# Designing a minibinder against a sugar phosphate isomerase/epimerase

Our target is a sugar phosphate isomerase/epimerase from Bacillota.

Target sequence: MELITREQVAGMNIHYLFYSLDYFLDSQVKAGIKTIELWPGVPHFFLDSMTYSDCKIIKKKIESRGLQVKILTPENCTYQYQFAAKEPELCEKSFKYFSNAIKVAGELGCEIMAINSGWGYLNEDREEAWKRSSNMLSRLSDVASREGIKLAMESLRPEESQLVITLNDAKRMFDEINHPNLKVMIIL

Starting binder: NDGIEVFITPAGPPEDFSEEFVDKVIKLAIKIAKKVKKAYKNDEEPDVDPDELPPGVTVKVIFLN

Backbone model:
């Protein structure tokens, strides 16, 4: 009884950080893989400045090899942006950054974008950071709806966040937001 | 596929990345996906030993329903 086929194996370009994007793509083809998880981070990409024209070039590189983007995973850890941003200016910058990532996902023909709860600040009330995260993810789910994207929320490690770090945390936020474009993802 | 989408993101040097490696990872991912589905249904953390996966391999289980 098989739940999984080869089409659910997705190579991820972050593991080819010191190789060119073209080398990564060719390596996936050689391994018999048809789908990829695209990480639009340096040195392969700079998501913050990606234009429609940039997306068409990258899409052509991928599709000309018979590959398909299955998941887009925005670079998050090396930038200031987070889903639980407290400061109003950072909150709006974060919303714009992640909204652009959703649009890039749509332009690349993928159905899923990976997200998380953010982390807020450890010196604040957890429930206040939780509310900001929930509001941001709800707003982004509305963007995702217009772009035909599902947002897959993963838990973070306890060292990274005070918010969604367990399956039960993920289910709580999923239930509270209650949006058809927001889904739970478990990473092992 | 009960409304569950599973992805496997293998990592490692390009020379280790073969069809045989992918087949081995698929077998393990099926086992892990069953455990994750059970844990999700029961509101429990998955009982999966992370050391059972080759270094740099992740299994992502997405619940679409």
């Amino acid at each position: 009884m098989e739940l999984i086929t080869r089409e659910q194996v997705a190579g991820m370009n972050i593991h080819y950080l010191f190789y060119s994007l073209d080398y990564f793509l060719d390596s996936q083809v050689k391994a018999g893989i048809k789908t990829i998880e695209l990480w639009p981070g340096v040195p392969h990409f700079f998501l913050d400045s990606m234009t429609y024209s940039d997306c068409k070039i990258i899409k052509k590189k991928i599709e000309s090899r018979g590959l398909q983007v299955k998941i887009l995973t925005p670079e998050n850890c090396t930038y200031q942006y987070q889903f639980a941003a407290k400061e109003p200016e950072l909150c709006e910058k974060s919303f714009k950054y992640f909204s652009n990532a959703i649009k890039v996902a749509g332009e690349l023909g993928c159905e899923i974008m990976a997200i998380n709860s953010g982390w807020g600040y450890l010196n604040e009330d957890r429930e206040e950071a939780w509310k900001r995260s929930s509001n941001m993810l709800s707003r982004l789910s509305d963007v995702a709806s217009r772009e035909g994207i599902k947002l897959a929320m993963e838990s973070l490690r306890p060292e990274e966040s005070q918010l969604v770090i367990t399956l039960n945390d993920a289910k709580r936020m999923f239930d509270e937001i209650n949006h058809p474009n927001l889904k739970v993802m478990i990473i092992l | 596929n009960d409304g569950i989408e599973v992805f496997i993101t293998p990592a490692g040097p390009p020379e280790d990345f073969s069809e045989e490696f992918v087949d081995k990872v698929i077998k393990l991912a099926i086992k892990i996906a069953k455990k994750v589905k059970k844990a999700y249904k029961n509101d429990e953390e998955p009982d999966v030993d992370p050391d059972e996966l080759p270094p740099g391999v992740t299994v992502k289980v997405i619940f679409l329903n």

Every structure and every effect on binding that we discuss is computed, not measured.

## Mutant 1: K60P+V61A

We begin on the binder's second strand, where K60 forms a salt bridge with target E37 and rests against target M185 and I187. Binder V61 pairs its backbone with target I186.

The calculation disfavors this mutant, so the starting design remains the template, our running best. The binder shifts, its P60 only grazes target I187, and its A61 has no stable contact. Proline lacks a backbone NH and alanine is a weak strand former, so either could disturb the pairing.

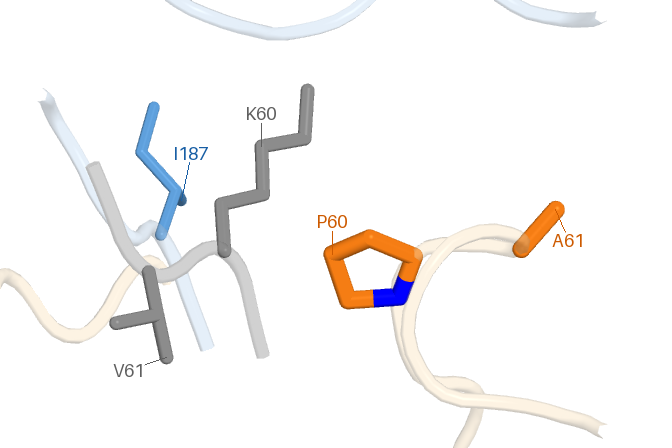
K60P+V61A near target I187, with the old binder overlaid on the new pose, old side chains gray, new ones orange and target residues blue. Here and below, any dashes link polar atoms that lie close in one sampled model; the description keeps to bonds found in a majority of the models.

## Mutant 2: A29S+I32L

In the binder's helix, A29 brushes target I4, and I32 leans on target L188.

These substitutions are predicted to be harmless, and the template stays. Both new residues keep the old contacts, presumably because size changes so little.

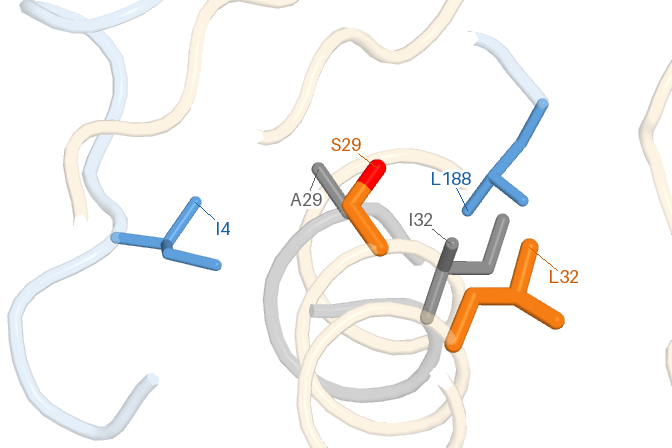
A29S+I32L beside target I4 and L188.

## Mutant 3: F7L+P46K

F7, on the binder's first strand, lies against target Q8, K70, I71 and I112. P46, in a binder loop, just reaches target I186.

The pair is predicted to destabilize the complex, and we drop it. Binder L7 touches target A10, K70 and I71 but misses Q8 and I112, while binder K46 finds no lasting partner. Losing the broad aromatic ring is a plausible cause, though the lysine may contribute.

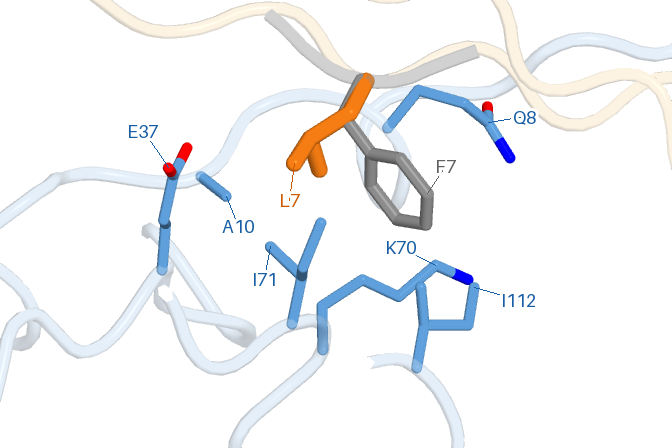
F7L among target Q8, A10, E37, K70, I71 and I112.

## Mutant 4: Y40W+V48W

On the binder's helix, Y40 contacts target L167 and K171, and binder loop residue V48 meets target L188.

The calculation is indifferent, so we keep the template. Binder W40 extends to target F174 and V184, and binder W48 stays on target L188. Losses elsewhere, including contact with target M12, may offset the added surface.

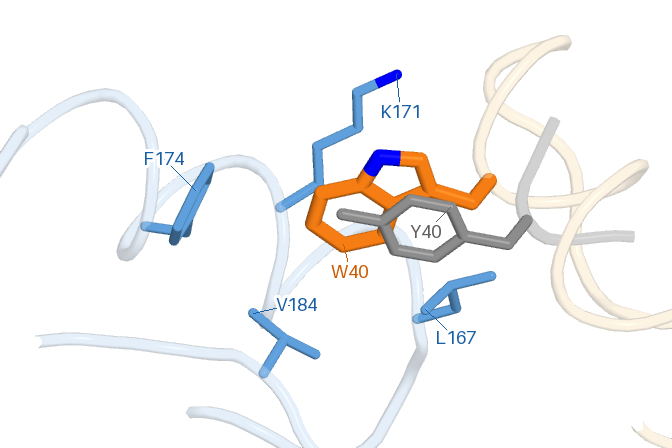
Y40W with target L167, K171, F174 and V184.

## Mutant 5: V36L+E44D

Binder helix residue V36 sits against target I186 and L188, while binder loop residue E44 skims target L167.

This mutant is computed to be neutral and is not retained. Binder L36 holds target I186 but loses L188, and binder D44 remains peripheral. New contacts with the target's N-terminus may compensate.

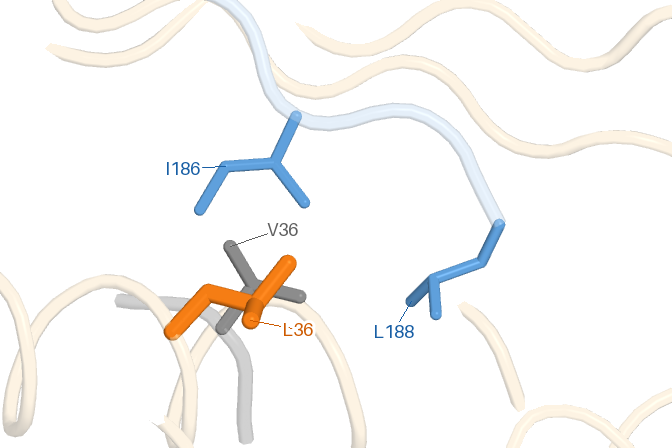
V36L next to target I186 and L188.

## Mutant 6: E19D+V61I

E19, in the binder's helix, touches target A31. Binder V61, as we saw, shares a backbone hydrogen bond with target I186.

This combination is favored by the calculation and becomes the template. Binder D19 forms a salt bridge with target R6, and binder I61 preserves the strand pairing. The shorter acid may be better placed for the arginine, and β-branched isoleucine suits a strand, but we cannot separate their effects.

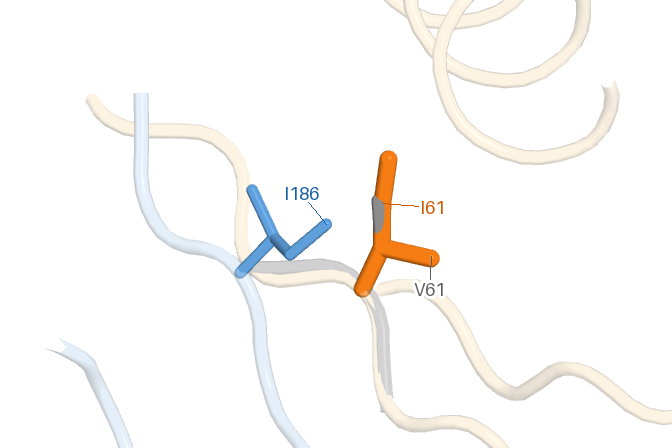
V61I alongside target I186.

## Mutant 7: V6Q+V22E

Now consider two binder valines: V6, on the first strand, contacts target I4, and V22, on the helix, contacts target R6.

Replacing them is predicted to be very harmful, and both valines stay. Yet binder Q6 hydrogen-bonds to target L3 and Q8, and binder E22 forms a salt bridge with target R6. Meanwhile, binder F7 loses target I112 and binder I8 loses target V9. The polar bonds probably fail to repay the lost hydrophobic packing and the cost of shedding water.

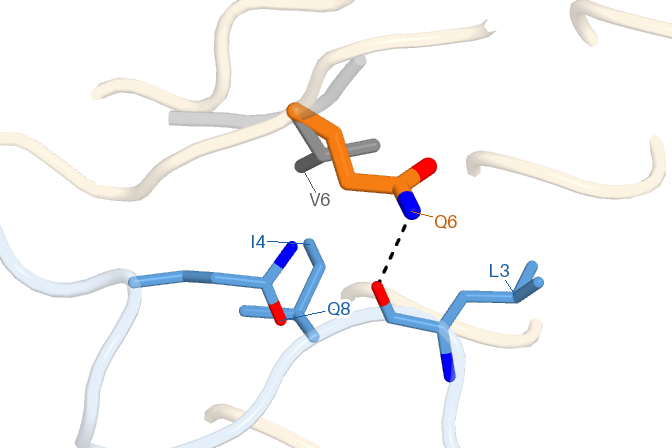
V6Q with target L3, I4 and Q8.

## Mutant 8: A11E+I62T

Binder loop residue A11 makes a backbone hydrogen bond to target H15. On the binder's second strand, I62 nestles among target I112, A152, K183 and M185.

Predicted binding is essentially unchanged, and the template stands. Binder E11 rests on target H15, while binder T62 only skims the old patch. The contacts do not explain why that loss is tolerated.

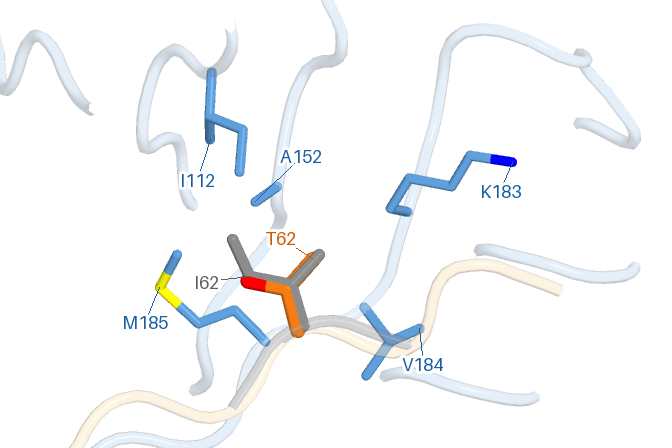
I62T amid target I112, A152, K183, V184 and M185.

## Mutant 9: A29E+K37V

Back in the binder's helix, A29 lightly touches target I4, and K37 has no regular partner on the target.

The calculation strongly disfavors this mutant, so we discard it. Neither new residue gains a contact, while binder F7 loses target I71 and binder V48 loses target L188. Since serine was tolerated at position 29, a larger, charged group may fit poorly near the target's isoleucine. Valine could also weaken the helix.

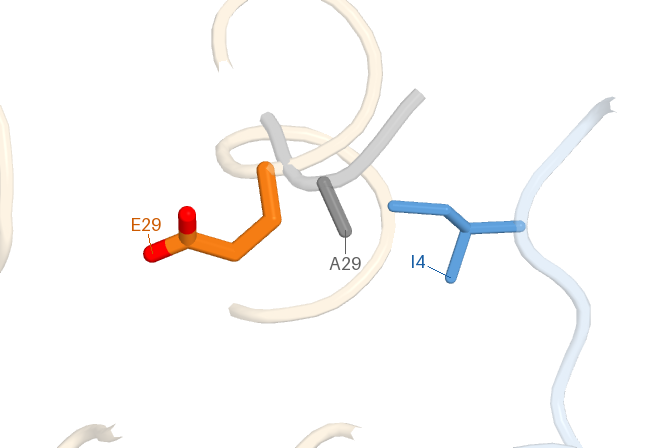
A29E near target I4.

## Mutant 10: E15T+E44I

These glutamates lie in binder loops, with E15 hydrogen-bonding to target S27 and E44 grazing target L167.

The exchange is predicted to be harmless, though it is not carried forward. Binder T15 gives up the bond, and binder I44 hardly engages the target, suggesting that neither glutamate is essential.

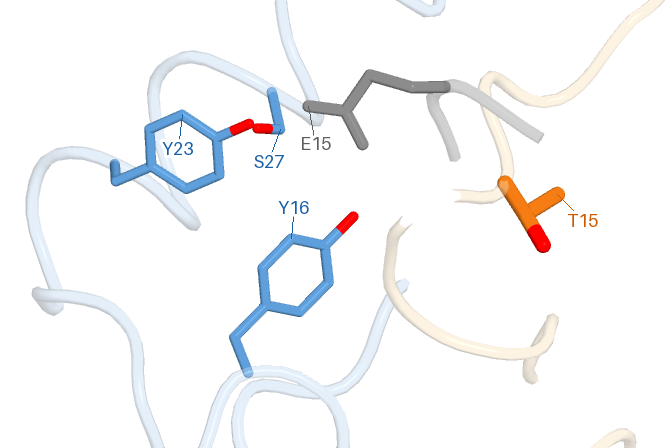
E15T with target Y16, Y23 and S27.

## Mutant 11: P46E+V59I

Binder loop residue P46 brushes target L167 and I186. V59, on the binder's second strand, pairs with the backbone of target L188.

The computed effect is negligible, leaving the template in place. Binder E46 makes only glancing contacts, and binder I59 keeps the pairing, likely because one β-branched residue can stand in for another.

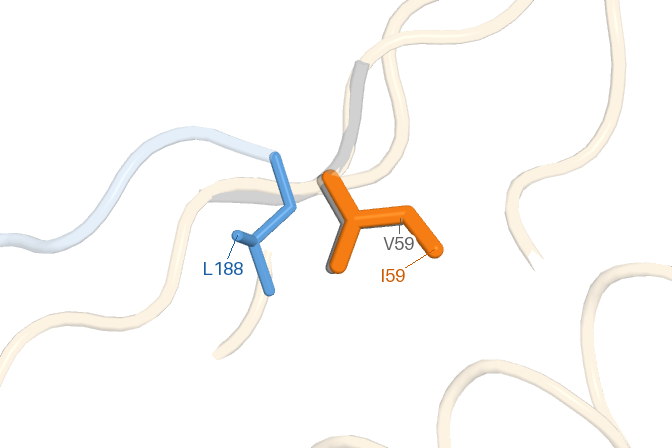
V59I beside target L188.

## Mutant 12: D43T+E45Q

In the loop after the binder's helix, D43 forms a salt bridge with target K171. Binder E45 lies against target T166 and L167 and hydrogen-bonds to the backbone of target L167 and N168.

The calculation neither favors nor disfavors the pair, and we leave it behind. Binder Q45 nearly lets go, but binder T43 contacts target N168 and hydrogen-bonds to target K171, which may make up the difference.

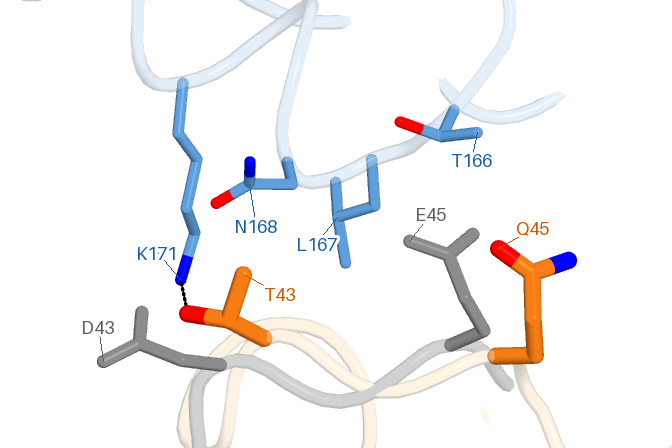
D43T+E45Q facing target T166, L167, N168 and K171.

## Mutant 13: N1S+P14A

The binder's terminal N1 has no persistent target contact, whereas its loop residue P14 touches target Y16, S27 and A31.

Together these substitutions are predicted to stabilize the complex, giving us a new template. Binder S1 meets target L3, and the backbone of binder A14 hydrogen-bonds to target Y16. Removing the proline ring may let the loop settle differently, although either substitution could be responsible.

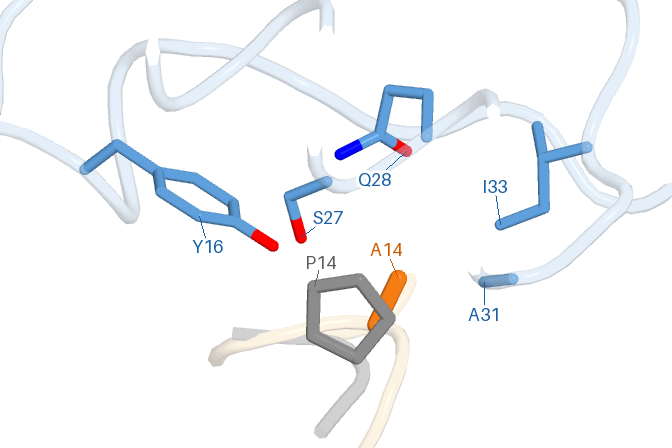
P14A with target Y16, S27, Q28, A31 and I33.

## Mutant 14: E15V+E45D

We return to the binder's loops, where E15 bonds to target S27, and E45 touches target T166 and hydrogen-bonds to target L167 and N168.

This mutant is computed to be unfavorable, and the glutamates remain. Binder V15 disengages, and binder D45 keeps only a bond to the backbone of target L167. Similar losses were tolerated in mutants 10 and 12, so the cost may come from weakening both sites together, or from how these particular residues shape the loops.

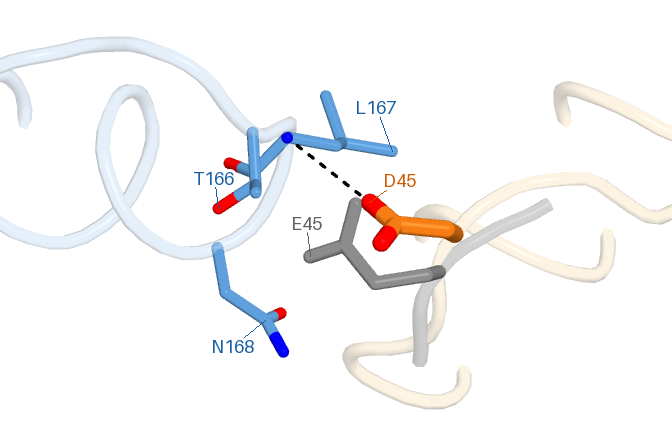
E45D near target T166, L167 and N168.

## Mutant 15: F17W+I30R

In the current template, binder loop residue F17 has no settled contact, and binder helix residue I30 touches target M1 and I4.

The substitutions are predicted to be helpful, and both enter the template. Binder W17 reaches target V9 and I33. Binder R30 forms a salt bridge with target E2, lies along target I4 and hydrogen-bonds to its backbone. The larger ring plausibly covers a hydrophobic patch, while arginine offers both a nonpolar stem and a complementary charge. Neither is tested alone.

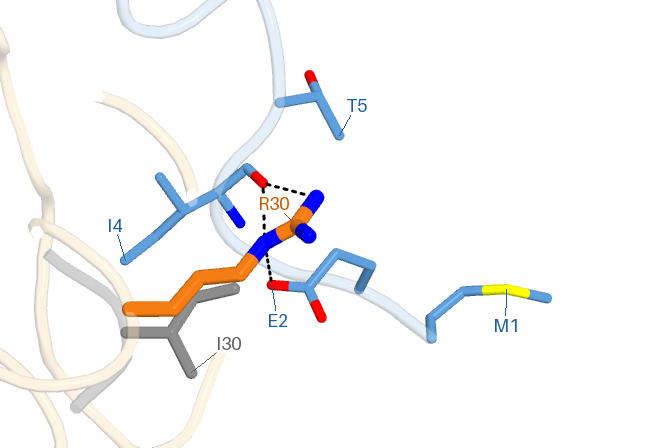
I30R with target M1, E2, I4 and T5.

## Mutant 16: P13L+A33W

Binder loop residue P13 rests on target Y16, and binder helix residue A33 just reaches target I4.

The calculation shows no real preference, so the template is unchanged. Binder L13 adds target Y19, and binder W33 covers target L3 and I4. Perhaps the extra packing is offset by a more flexible loop.

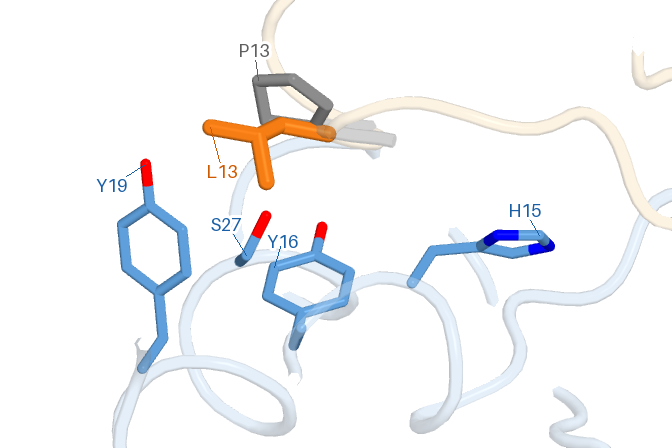
P13L among target H15, Y16, Y19 and S27.

## Mutant 17: A11N+K60E

Binder loop residue A11 now leans on target H15. On the binder's second strand, K60 still pairs with target E37 and touches target M185 and I187.

This mutant is predicted to be harmless, and we retain the template. Binder N11 adds a backbone hydrogen bond to target H15, while binder E60 stays on target I187 despite the like charge of target E37 nearby. Unless the asparagine compensates, the salt bridge seems dispensable, which points toward strand disruption in mutant 1.

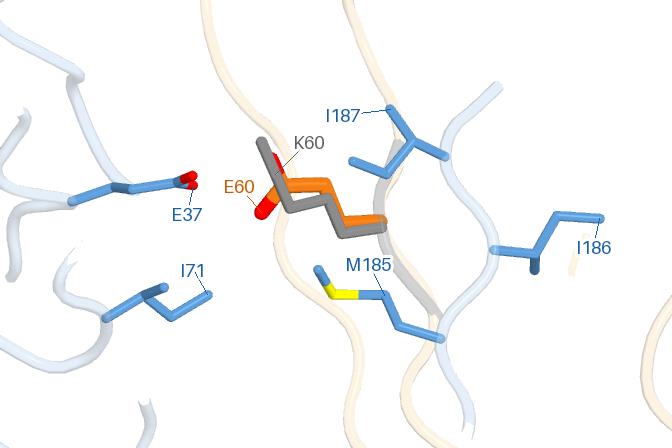
K60E with target E37, I71, M185, I186 and I187.

## What this target wants from a binder

The best design is mutant 15, carrying N1S+P14A+F17W+E19D+I30R+V61I. The calculation strongly favors it over the start and models its interface with confidence.

Final binder: SDGIEVFITPAGPAEDWSDEFVDKVIKLARKIAKKVKKAYKNDEEPDVDPDELPPGVTVKIIFLN

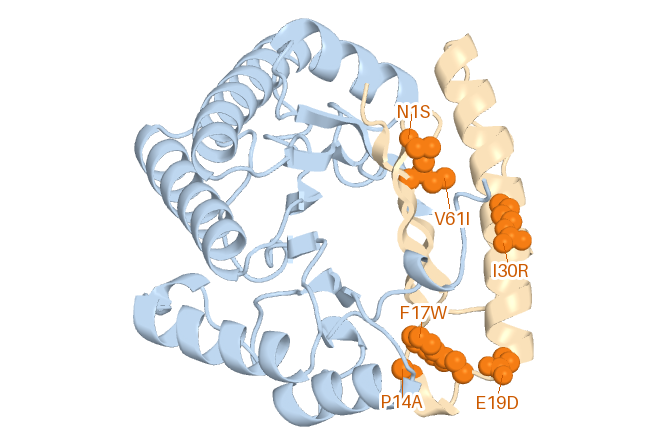
The final complex, with the target pale blue, the binder pale orange and the side chains that differ from the start as orange spheres.

The predictions favor a binder anchored by backbone pairing: binder I8 with target Q8 and A10, and binder V59, I61 and F63 with target L188, I186 and V184. β-Branched side chains suit binder positions 59 and 61.

Around that frame, they favor hydrophobic packing: aromatic binder F7 against target K70, I71 and I112, binder W17 against target V9 and I33, and valines at binder positions 6 and 22. Binder I32, V36 and Y40 cover target L188, I186 and L167. The preferred design also matches charges, with binder D19 and D23 at target R6 and binder R30 at target E2.

Because substitutions come in pairs, the warnings do too. The predictions argue against proline and alanine at binder positions 60 and 61, polar residues at 6 and 22, glutamate at 29 with valine at 37, leucine at 7 with lysine at 46, and valine at 15 with aspartate at 45. Extra bulk or extra hydrogen bonds alone do not reliably improve predicted binding.